# Mutational analysis of a minibinder against a thiamine-binding protein domain

The target, a thiamine-binding protein domain-containing protein from Actinomycetota, has the sequence: MIFRRTDLSSEKAKAEFTIEPFTDGDPGPHVKETISVAKKSGLNVEIGPFGTTVTGEQEKIFELVSDLVQTAMNNGASRVSLQVTSI

The starting design, a 90-residue minibinder, has the sequence: HEKKVKMILELENKDGKLIIVLRVEVTDDDPDSETIIDRVKELLKDFPDDDVEFEFEEDDGELIVRIRIVSEDGSDTPDIFINIWKLLES

The two are predicted to dock like this:
């Protein structure tokens, strides 16, 4: 059986996220636990001043998105912003 | 020509309610916008009408889908995001 996809069938994706509220110097559990989830994913993680970027296989990115959102909200985040782009 | 998809999710807890805002940008030379719009509406049909707002806009080879959902606990958020992405891959 042959499965056909559109041209957005790239196997890689990039997720960029930020979590509020932002706390200087000692991030709260919403940030700490979410970063921990990202680091444990096995994907390439870059933490920067404007947010965190994760790159890897699309299916793994989506599993991570699910875990990130739940973790952030369960740990007191007031807002989660997430952008996913096929690459 | 390649189809390019970008999805932006904002999830915010306001006044004891969870506001989910999803923006989907599809760049395609020949998008089947009518089918995409129909599928997005079907995906979200079980949400109460007062809790979901849609906007669809097509401009210069780009389809923009904006969705705003009011949810009580946000447990639906990952599934909505993933299912819309998968819809665009088909």
């Amino acid at each position: 059986m042959i499965f056909r996809r559109t041209d957005l069938s790239s196997e890689k994706a990039k997720a960029e996220f930020t979590i509020e509220p932002f706390t200087d110097g000692d991030p709260g559990p919403h940030v700490k636990e979410t970063i921990s989830v990202a680091k444990k994913s096995g994907l390439n993680v870059e933490i920067g001043p404007f947010g965190t970027t994760v790159t890897g296989e699309q299916e793994k990115i989506f599993e991570l998105v699910s875990d990130l959102v739940q973790t952030a909200m369960n740990n007191g985040a007031s807002r989660v912003s997430l952008q996913v782009t096929s690459i | 020509h390649e189809k390019k998809v970008k999805m932006i999710l904002e999830l915010e807890n306001k006044d004891g309610k969870l506001i989910i805002v999803l923006r989907v940008e599809v760049t395609d030379d020949d998008p089947d916008s009518e089918t995409i719009i129909d599928r997005v509406k079907e995906l979200l049909k079980d949400f109460p009408d007062d809790d979901v707002e849609f906007e669809f806009e097509e401009d210069d080879g780009e389809l923009i889908v904006r969705i705003r959902i009011v949810s009580e606990d946000g447990s639906d958020t990952p599934d909505i995001f993933i299912n819309i992405w998968k819809l665009l891959e088909s």

The site comprises a target strand, from Ser78 to Ser86, and a helical face bearing Gln58, Glu59, Phe62, Val65, Ser66, Val69 and Met73. The binder's first strand pairs with the target strand through backbone hydrogen bonds, while its second helix rests against the helical face.

All structures and binding effects described here are inferred by computation, not observed in experiments. Each mutant is built from, and compared with, the best design so far, called the template.

## 1. Positions 2 and 11

The mutant combining glutamate 2 to alanine with leucine 11 to methionine, modelled with the target, is seemingly no different as a binder. Loop position 2 makes no lasting contact in either form. In the binder's strand, Met11 lies against target Val69 and Met73 as leucine does and keeps the backbone bond to Val80, suggesting that either hydrophobic side chain suits this patch.

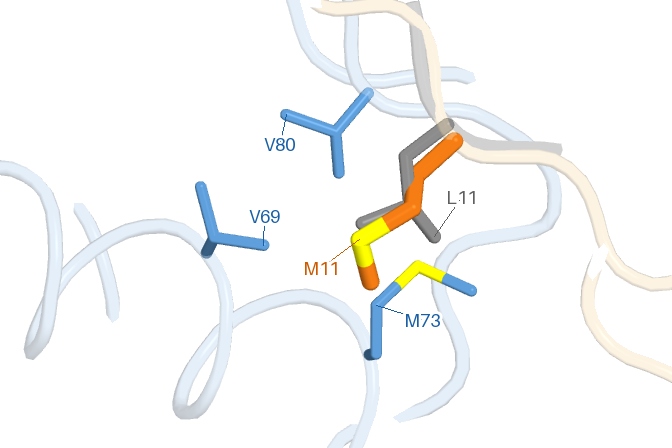
Leucine 11 to methionine beside target Val69, Met73 and Val80, with the old side chain gray, the new one orange and target residues blue. Dashes in these pictures mark polar contacts in a single prediction; some don't hold up in repeat predictions, and the text doesn't count them.

## 2. Positions 3 and 12

With lysine 3 to tyrosine and glutamate 12 to leucine, predicted affinity goes down. Tyr3, in a binder loop, only grazes target Ser86. Binder Leu12 sits more closely against target Arg79 than the glutamate does, but removing a negative charge near that arginine may outweigh the added contact.

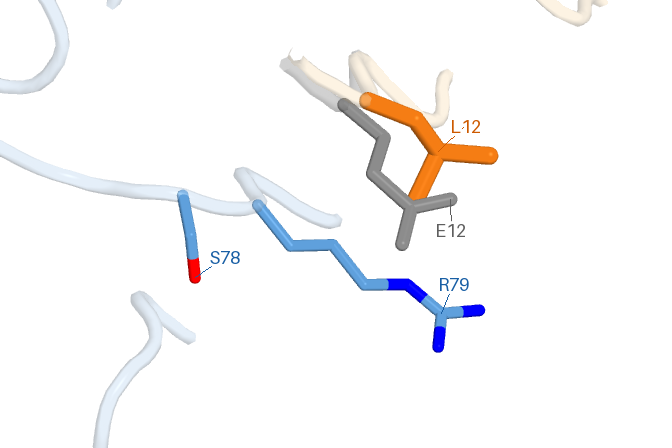
Glutamate 12 to leucine, with target Ser78 and Arg79.

## 3. Positions 89 and 90

Glutamate 89 to leucine and serine 90 to arginine together produce unaltered binding in the model. At the end of the binder's second helix, Leu89 gives up the hydrogen bond to target Gln58, and position 90 remains unengaged. That peripheral bond appears dispensable.

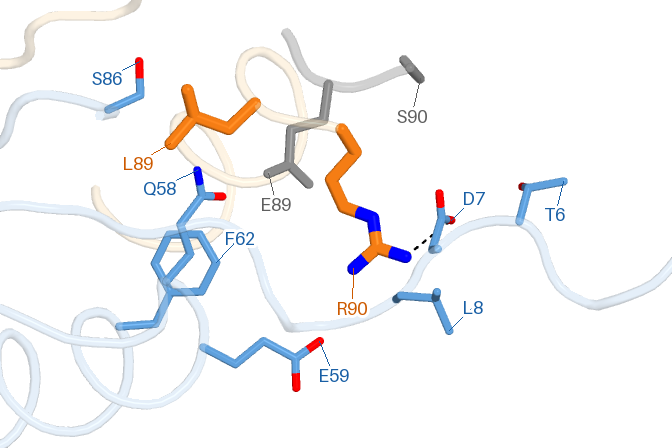
Glutamate 89 to leucine and serine 90 to arginine, with target residues including Gln58, Glu59, Phe62 and Ser86.

## 4. Positions 3 and 88

Computed binding strength for lysine 3 to phenylalanine with leucine 88 to proline seems level with the template. Binder Phe3 finds no partner. Pro88, a residue that tends to disrupt helices, meets target Met1 as the binder repositions. Binder Phe81 and Trp85 lose touch with target Val84 while binder Met7 gains it, so gains and losses may cancel.

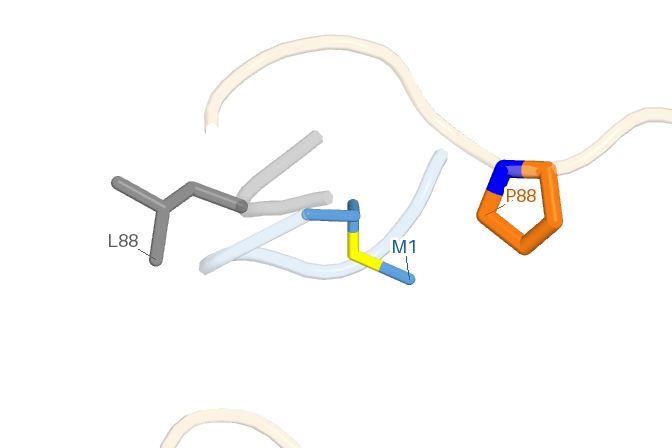
Leucine 88 to proline near target Met1, with the old binder overlaid on the new pose.

## 5. Positions 5 and 13

Compared with the template, the binder carrying valine 5 to isoleucine and asparagine 13 to arginine shows a large gain in predicted affinity. The mutations flank the paired strand. Binder Val5 only brushes the target, whereas Ile5 forms backbone hydrogen bonding with target Ser86. Binder Arg13 keeps the backbone bond to target Ser78 and lays its long side chain against Met73. Binder Lys86 also gains a salt bridge to target Glu59.

Securing both ends of the strand plausibly explains the gain, though neither mutation can be credited alone. This mutant becomes the template.

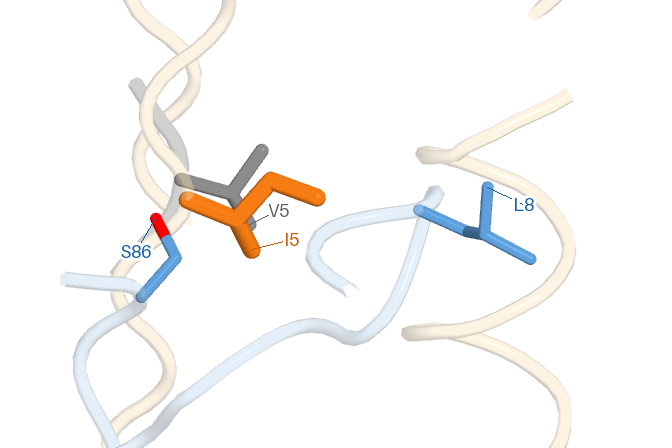
Valine 5 to isoleucine, with target Leu8 and Ser86.

## 6. Positions 7 and 8

The mutant with methionine 7 to alanine and isoleucine 8 to threonine is, as modelled, a stronger binder. Both strand positions keep their contacts: the backbone of binder Ala7 bonds to target Val84, and binder Thr8 rests on target Gln83. A smaller residue at 7 may let the chains settle together, and threonine is a more polar neighbour for glutamine, but the contacts do not establish a cause. Both mutations pass into the template.

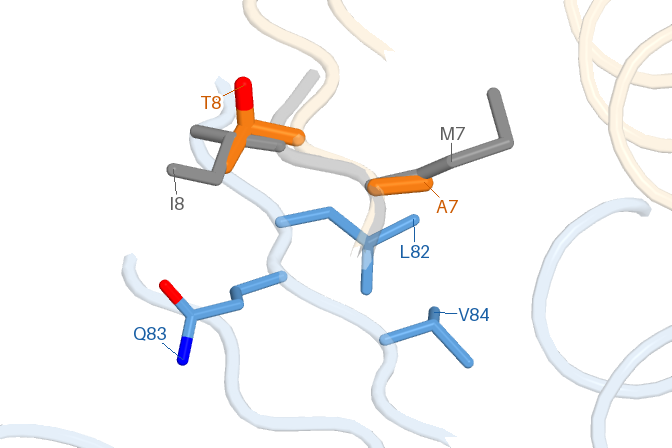
Methionine 7 to alanine and isoleucine 8 to threonine, opposite target Leu82, Gln83 and Val84.

## 7. Positions 10 and 75

Predicted affinity stays the same with glutamate 10 to aspartate and serine 75 to isoleucine. In the binder's strand, Asp10 preserves the salt bridge to target Arg79 and hydrogen-bonds to Ser81, so the shorter acid appears sufficient. Binder loop position 75 stays clear of the interface.

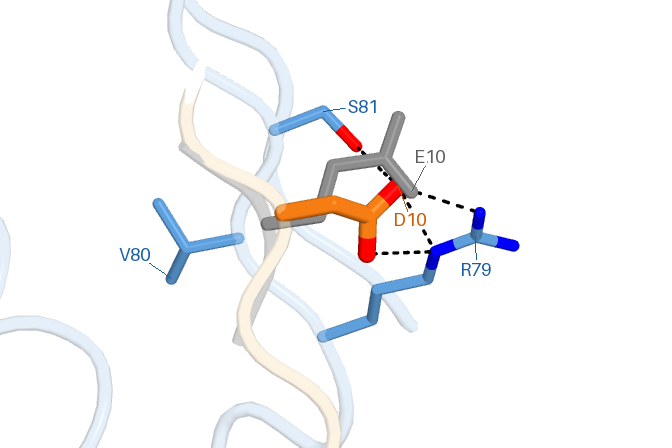
Glutamate 10 to aspartate, with target Arg79, Val80 and Ser81.

## 8. Positions 7 and 10

Alanine 7 to isoleucine with glutamate 10 to phenylalanine produces weaker computed binding. Binder Ile7 retains the backbone bond to target Val84. Binder Phe10 covers target Arg79 and Ser81 but cannot form the salt bridge, and binder Glu12 also loses contact with that arginine. The missing charge is a likely cause, although added bulk at position 7 may contribute.

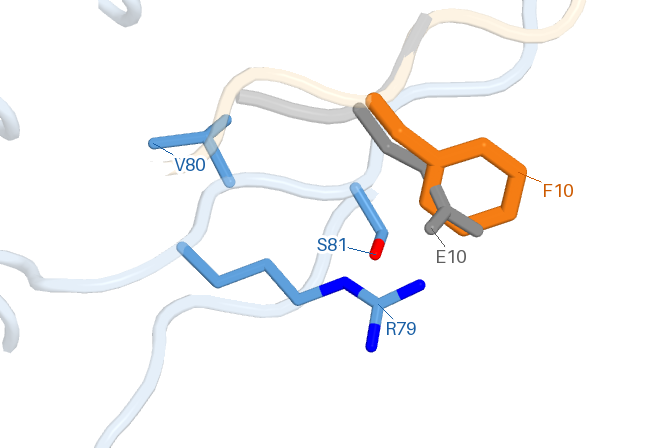
Glutamate 10 to phenylalanine, with target Arg79, Val80 and Ser81.

## 9. Positions 2 and 6

For glutamate 2 to tyrosine with lysine 6 to threonine, modelled binding strength seems lower than for the template. Binder Tyr2 removes a like-charge approach to target Glu11 and makes no replacement contact. In the strand, binder Thr6 still touches target Gln83, but binder Thr8 no longer does. Reduced coverage of that glutamine may matter, even though binder Glu12 gains a salt bridge to target Arg79.

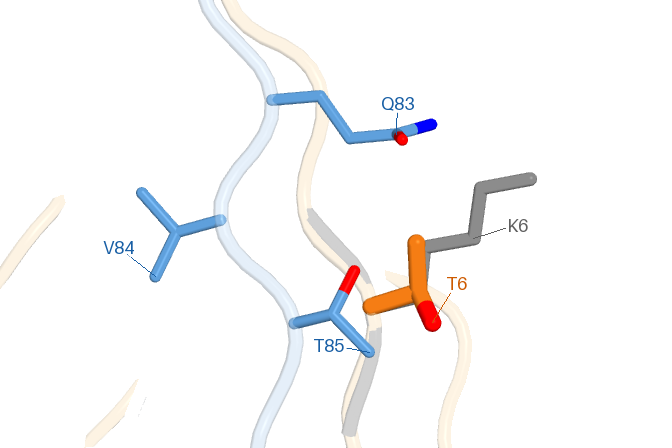
Lysine 6 to threonine, with target Gln83, Val84 and Thr85.

## 10. Positions 6 and 12

Against the template, lysine 6 to leucine with glutamate 12 to arginine shows a large loss of predicted affinity. Binder Leu6 contacts target Thr85 instead of Gln83. Binder Arg12 still lies against target Arg79, now pairing two positive charges, and binder Glu10 loses contact with target Ser81. Repulsion is a reasonable explanation, but its effect cannot be separated from that of losing the lysine.

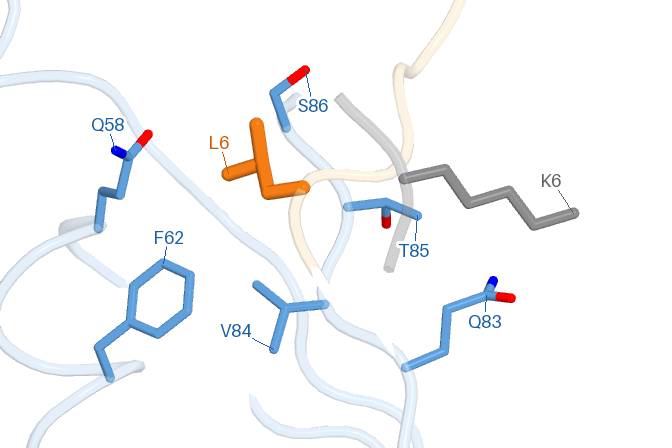
Lysine 6 to leucine, with target residues including Gln83, Val84, Thr85 and Ser86.

## 11. Positions 12 and 85

Modelled in the complex, the mutant with glutamate 12 to arginine and tryptophan 85 to lysine is seemingly a far weaker binder. Binder Arg12 again meets target Arg79. In the template, binder Trp85 spans the target's helix and strand, touching Gln58, Phe62, Val84, Thr85 and Ser86. Lys85 instead forms salt bridges with target Glu59 and Glu63, and binder Leu9 loses its side-chain contact with target Leu82. The new charge pairs apparently cannot offset the lost aromatic surface and the opposed arginines.

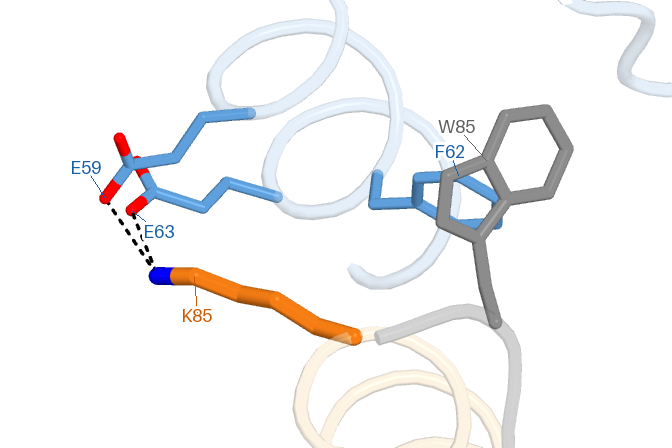
Tryptophan 85 to lysine near target Glu59, Phe62 and Glu63, with the old binder overlaid on the new pose.

## 12. Positions 5 and 13

Predicted affinity falls sharply with isoleucine 5 to glycine and arginine 13 to leucine. Binder Gly5 loses the backbone bonding to target Ser86. Binder Leu13 still touches target Met73 but lacks the hydrogen bond that the template's arginine makes to its backbone.

The strand slips by two residues, so that binder Ala7 pairs with target Ser86, binder Leu9 with target Val84, and binder Leu13 with target Val80. Glycine's flexibility and the missing arginine bond may both loosen the original register.

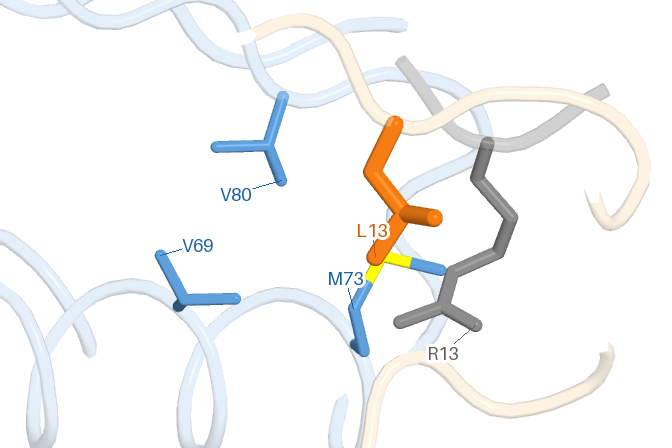
Arginine 13 to leucine near target Val69, Met73 and Val80, with the old binder overlaid on the new pose.

## 13. Positions 2 and 86

Glutamate 2 to asparagine with lysine 86 to methionine leaves computed binding unaltered. Binder Asn2 removes the like charge near target Glu11. In the binder's helix, Met86 forfeits the salt bridge to target Glu59 but stays against Phe62, which binder Phe81 now also touches. The salt bridge seems replaceable.

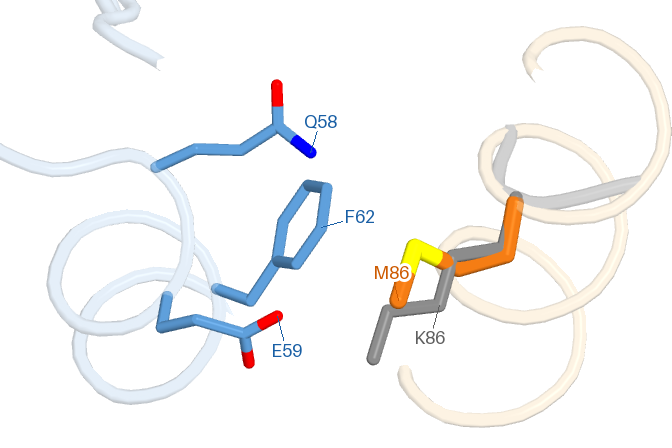
Lysine 86 to methionine, with target Gln58, Glu59 and Phe62.

## 14. Positions 2 and 89

Predicted binding strength for glutamate 2 to asparagine with glutamate 89 to alanine seems level with the template. Both binder glutamates lie near target Glu11, and neither replacement engages the target. Either the relief of repulsion balances the lost hydrogen bond from binder Glu89 to target Gln58, or both effects are small.

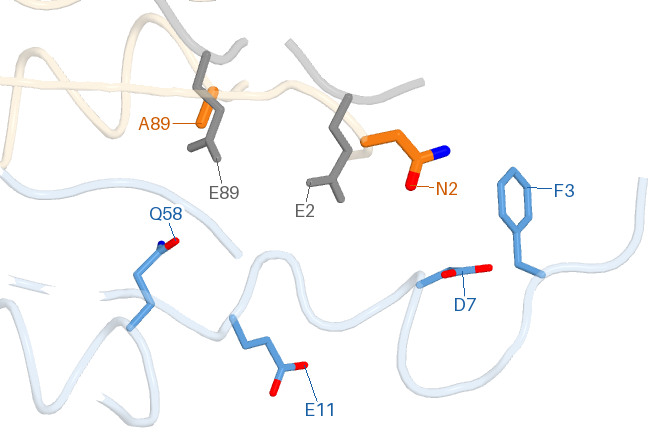
Glutamate 89 to alanine and glutamate 2 to asparagine, with target Phe3, Asp7, Glu11 and Gln58.

## 15. Positions 82 and 85

Relative to the template, isoleucine 82 to arginine with tryptophan 85 to histidine shows a large loss of modelled affinity. In the binder's helix, Arg82 leaves target Phe62 for Ser66 and a salt bridge with Asp67. Binder His85 retains only Phe62 among the tryptophan's partners. The binder moves, and its Leu9 loses side-chain contact with target Leu82. As in mutant 11, a new charge pair seems a poor exchange for hydrophobic packing.

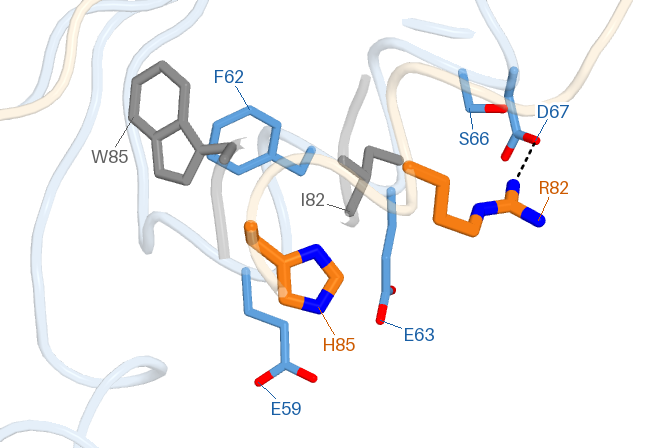
Tryptophan 85 to histidine and isoleucine 82 to arginine near target Phe62, Ser66 and Asp67, with the old binder overlaid on the new pose.

## 16. Positions 7 and 11

The mutant with alanine 7 to leucine and leucine 11 to lysine is predicted to be a far weaker binder. Both strand positions keep their backbone bonds, but binder Lys11 brings a charge to hydrophobic target Val69 and Met73, where methionine was tolerated. Binder Leu9, Arg13 and Pro78 all lose contacts. Partly burying a charge is probably costly, and the larger residue at 7 may add to the penalty.

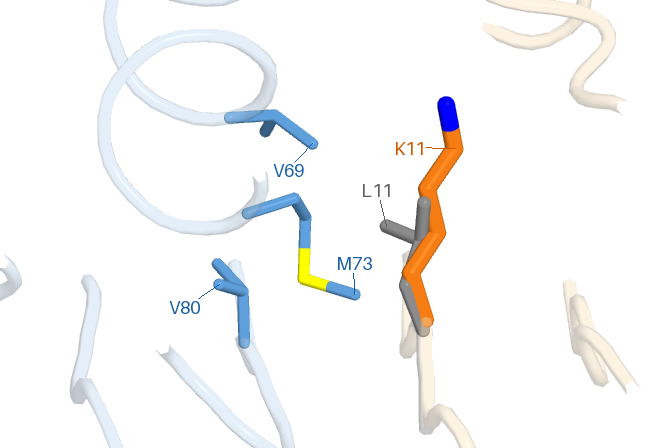
Leucine 11 to lysine, with target Val69, Met73 and Val80.

## 17. Positions 8 and 10

With threonine 8 to lysine and glutamate 10 to aspartate, predicted affinity stays the same. Binder Lys8 rests on target Gln83 as threonine does, and binder Asp10 again bonds to target Arg79 and Ser81. This polar side of the paired strands seems to accept changes in side-chain length when those contacts survive.

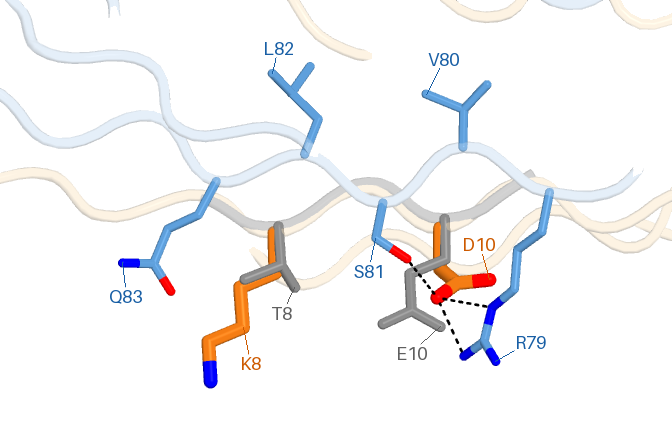
Glutamate 10 to aspartate and threonine 8 to lysine, along target Arg79 to Gln83.

## 18. Positions 6 and 13

Lysine 6 to glycine with arginine 13 to proline produces weaker binding in the model. Binder Gly6 loses target Gln83 and only skims Val84 and Thr85. Binder Pro13 touches target Met73 and Ser78 but hydrogen-bonds to neither, consistent with its lack of an amide hydrogen and a polar side chain. Both residues favor strands poorly, so either could be responsible.

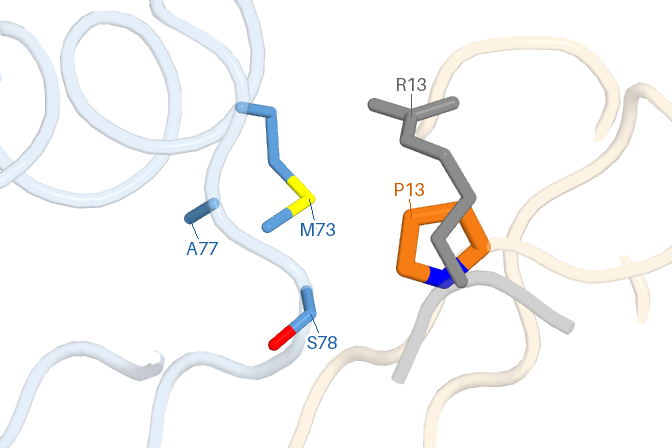
Arginine 13 to proline, with target Met73, Ala77 and Ser78.

## The final design and the preferences of the site

The best design is mutant 6, which carries valine 5 to isoleucine, methionine 7 to alanine, isoleucine 8 to threonine and asparagine 13 to arginine. Its interface is modelled with confidence, and its predicted binding is far stronger than that of the starting design.

Its sequence is: HEKKIKATLELERKDGKLIIVLRVEVTDDDPDSETIIDRVKELLKDFPDDDVEFEFEEDDGELIVRIRIVSEDGSDTPDIFINIWKLLES

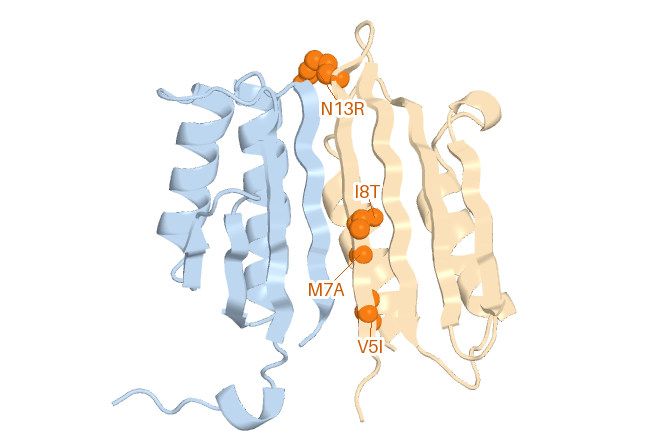
The final complex, with the target pale blue, the binder pale orange and side chains that differ from the start shown as orange spheres.

Because the mutations come in pairs, preferences at single positions remain inferences. The predictions favor a binder strand paired with the target from Ser78 to Ser86, secured by isoleucine at 5 and arginine at 13, with a small residue at 7. Hydrophobic residues at binder positions 9 and 11 suit target Leu82 and Val69, respectively. On the strand's polar side, the models favor lysine at 6 and threonine or lysine at 8 beside target Gln83, with an acid at 10 and glutamate at 12 beside target Arg79.

In the binder's helix, the predictions favor keeping Pro78, Phe81, Ile82 and especially Trp85 against the largely hydrophobic surface around target Phe62, Val65, Val69 and Val84. Charges at binder positions 2, 86 and 89 appear optional. The changes to avoid, by these models, are glycine or proline in the paired strand, a positive charge at binder position 11 or 12, and trading the helix's hydrophobic contacts for salt bridges.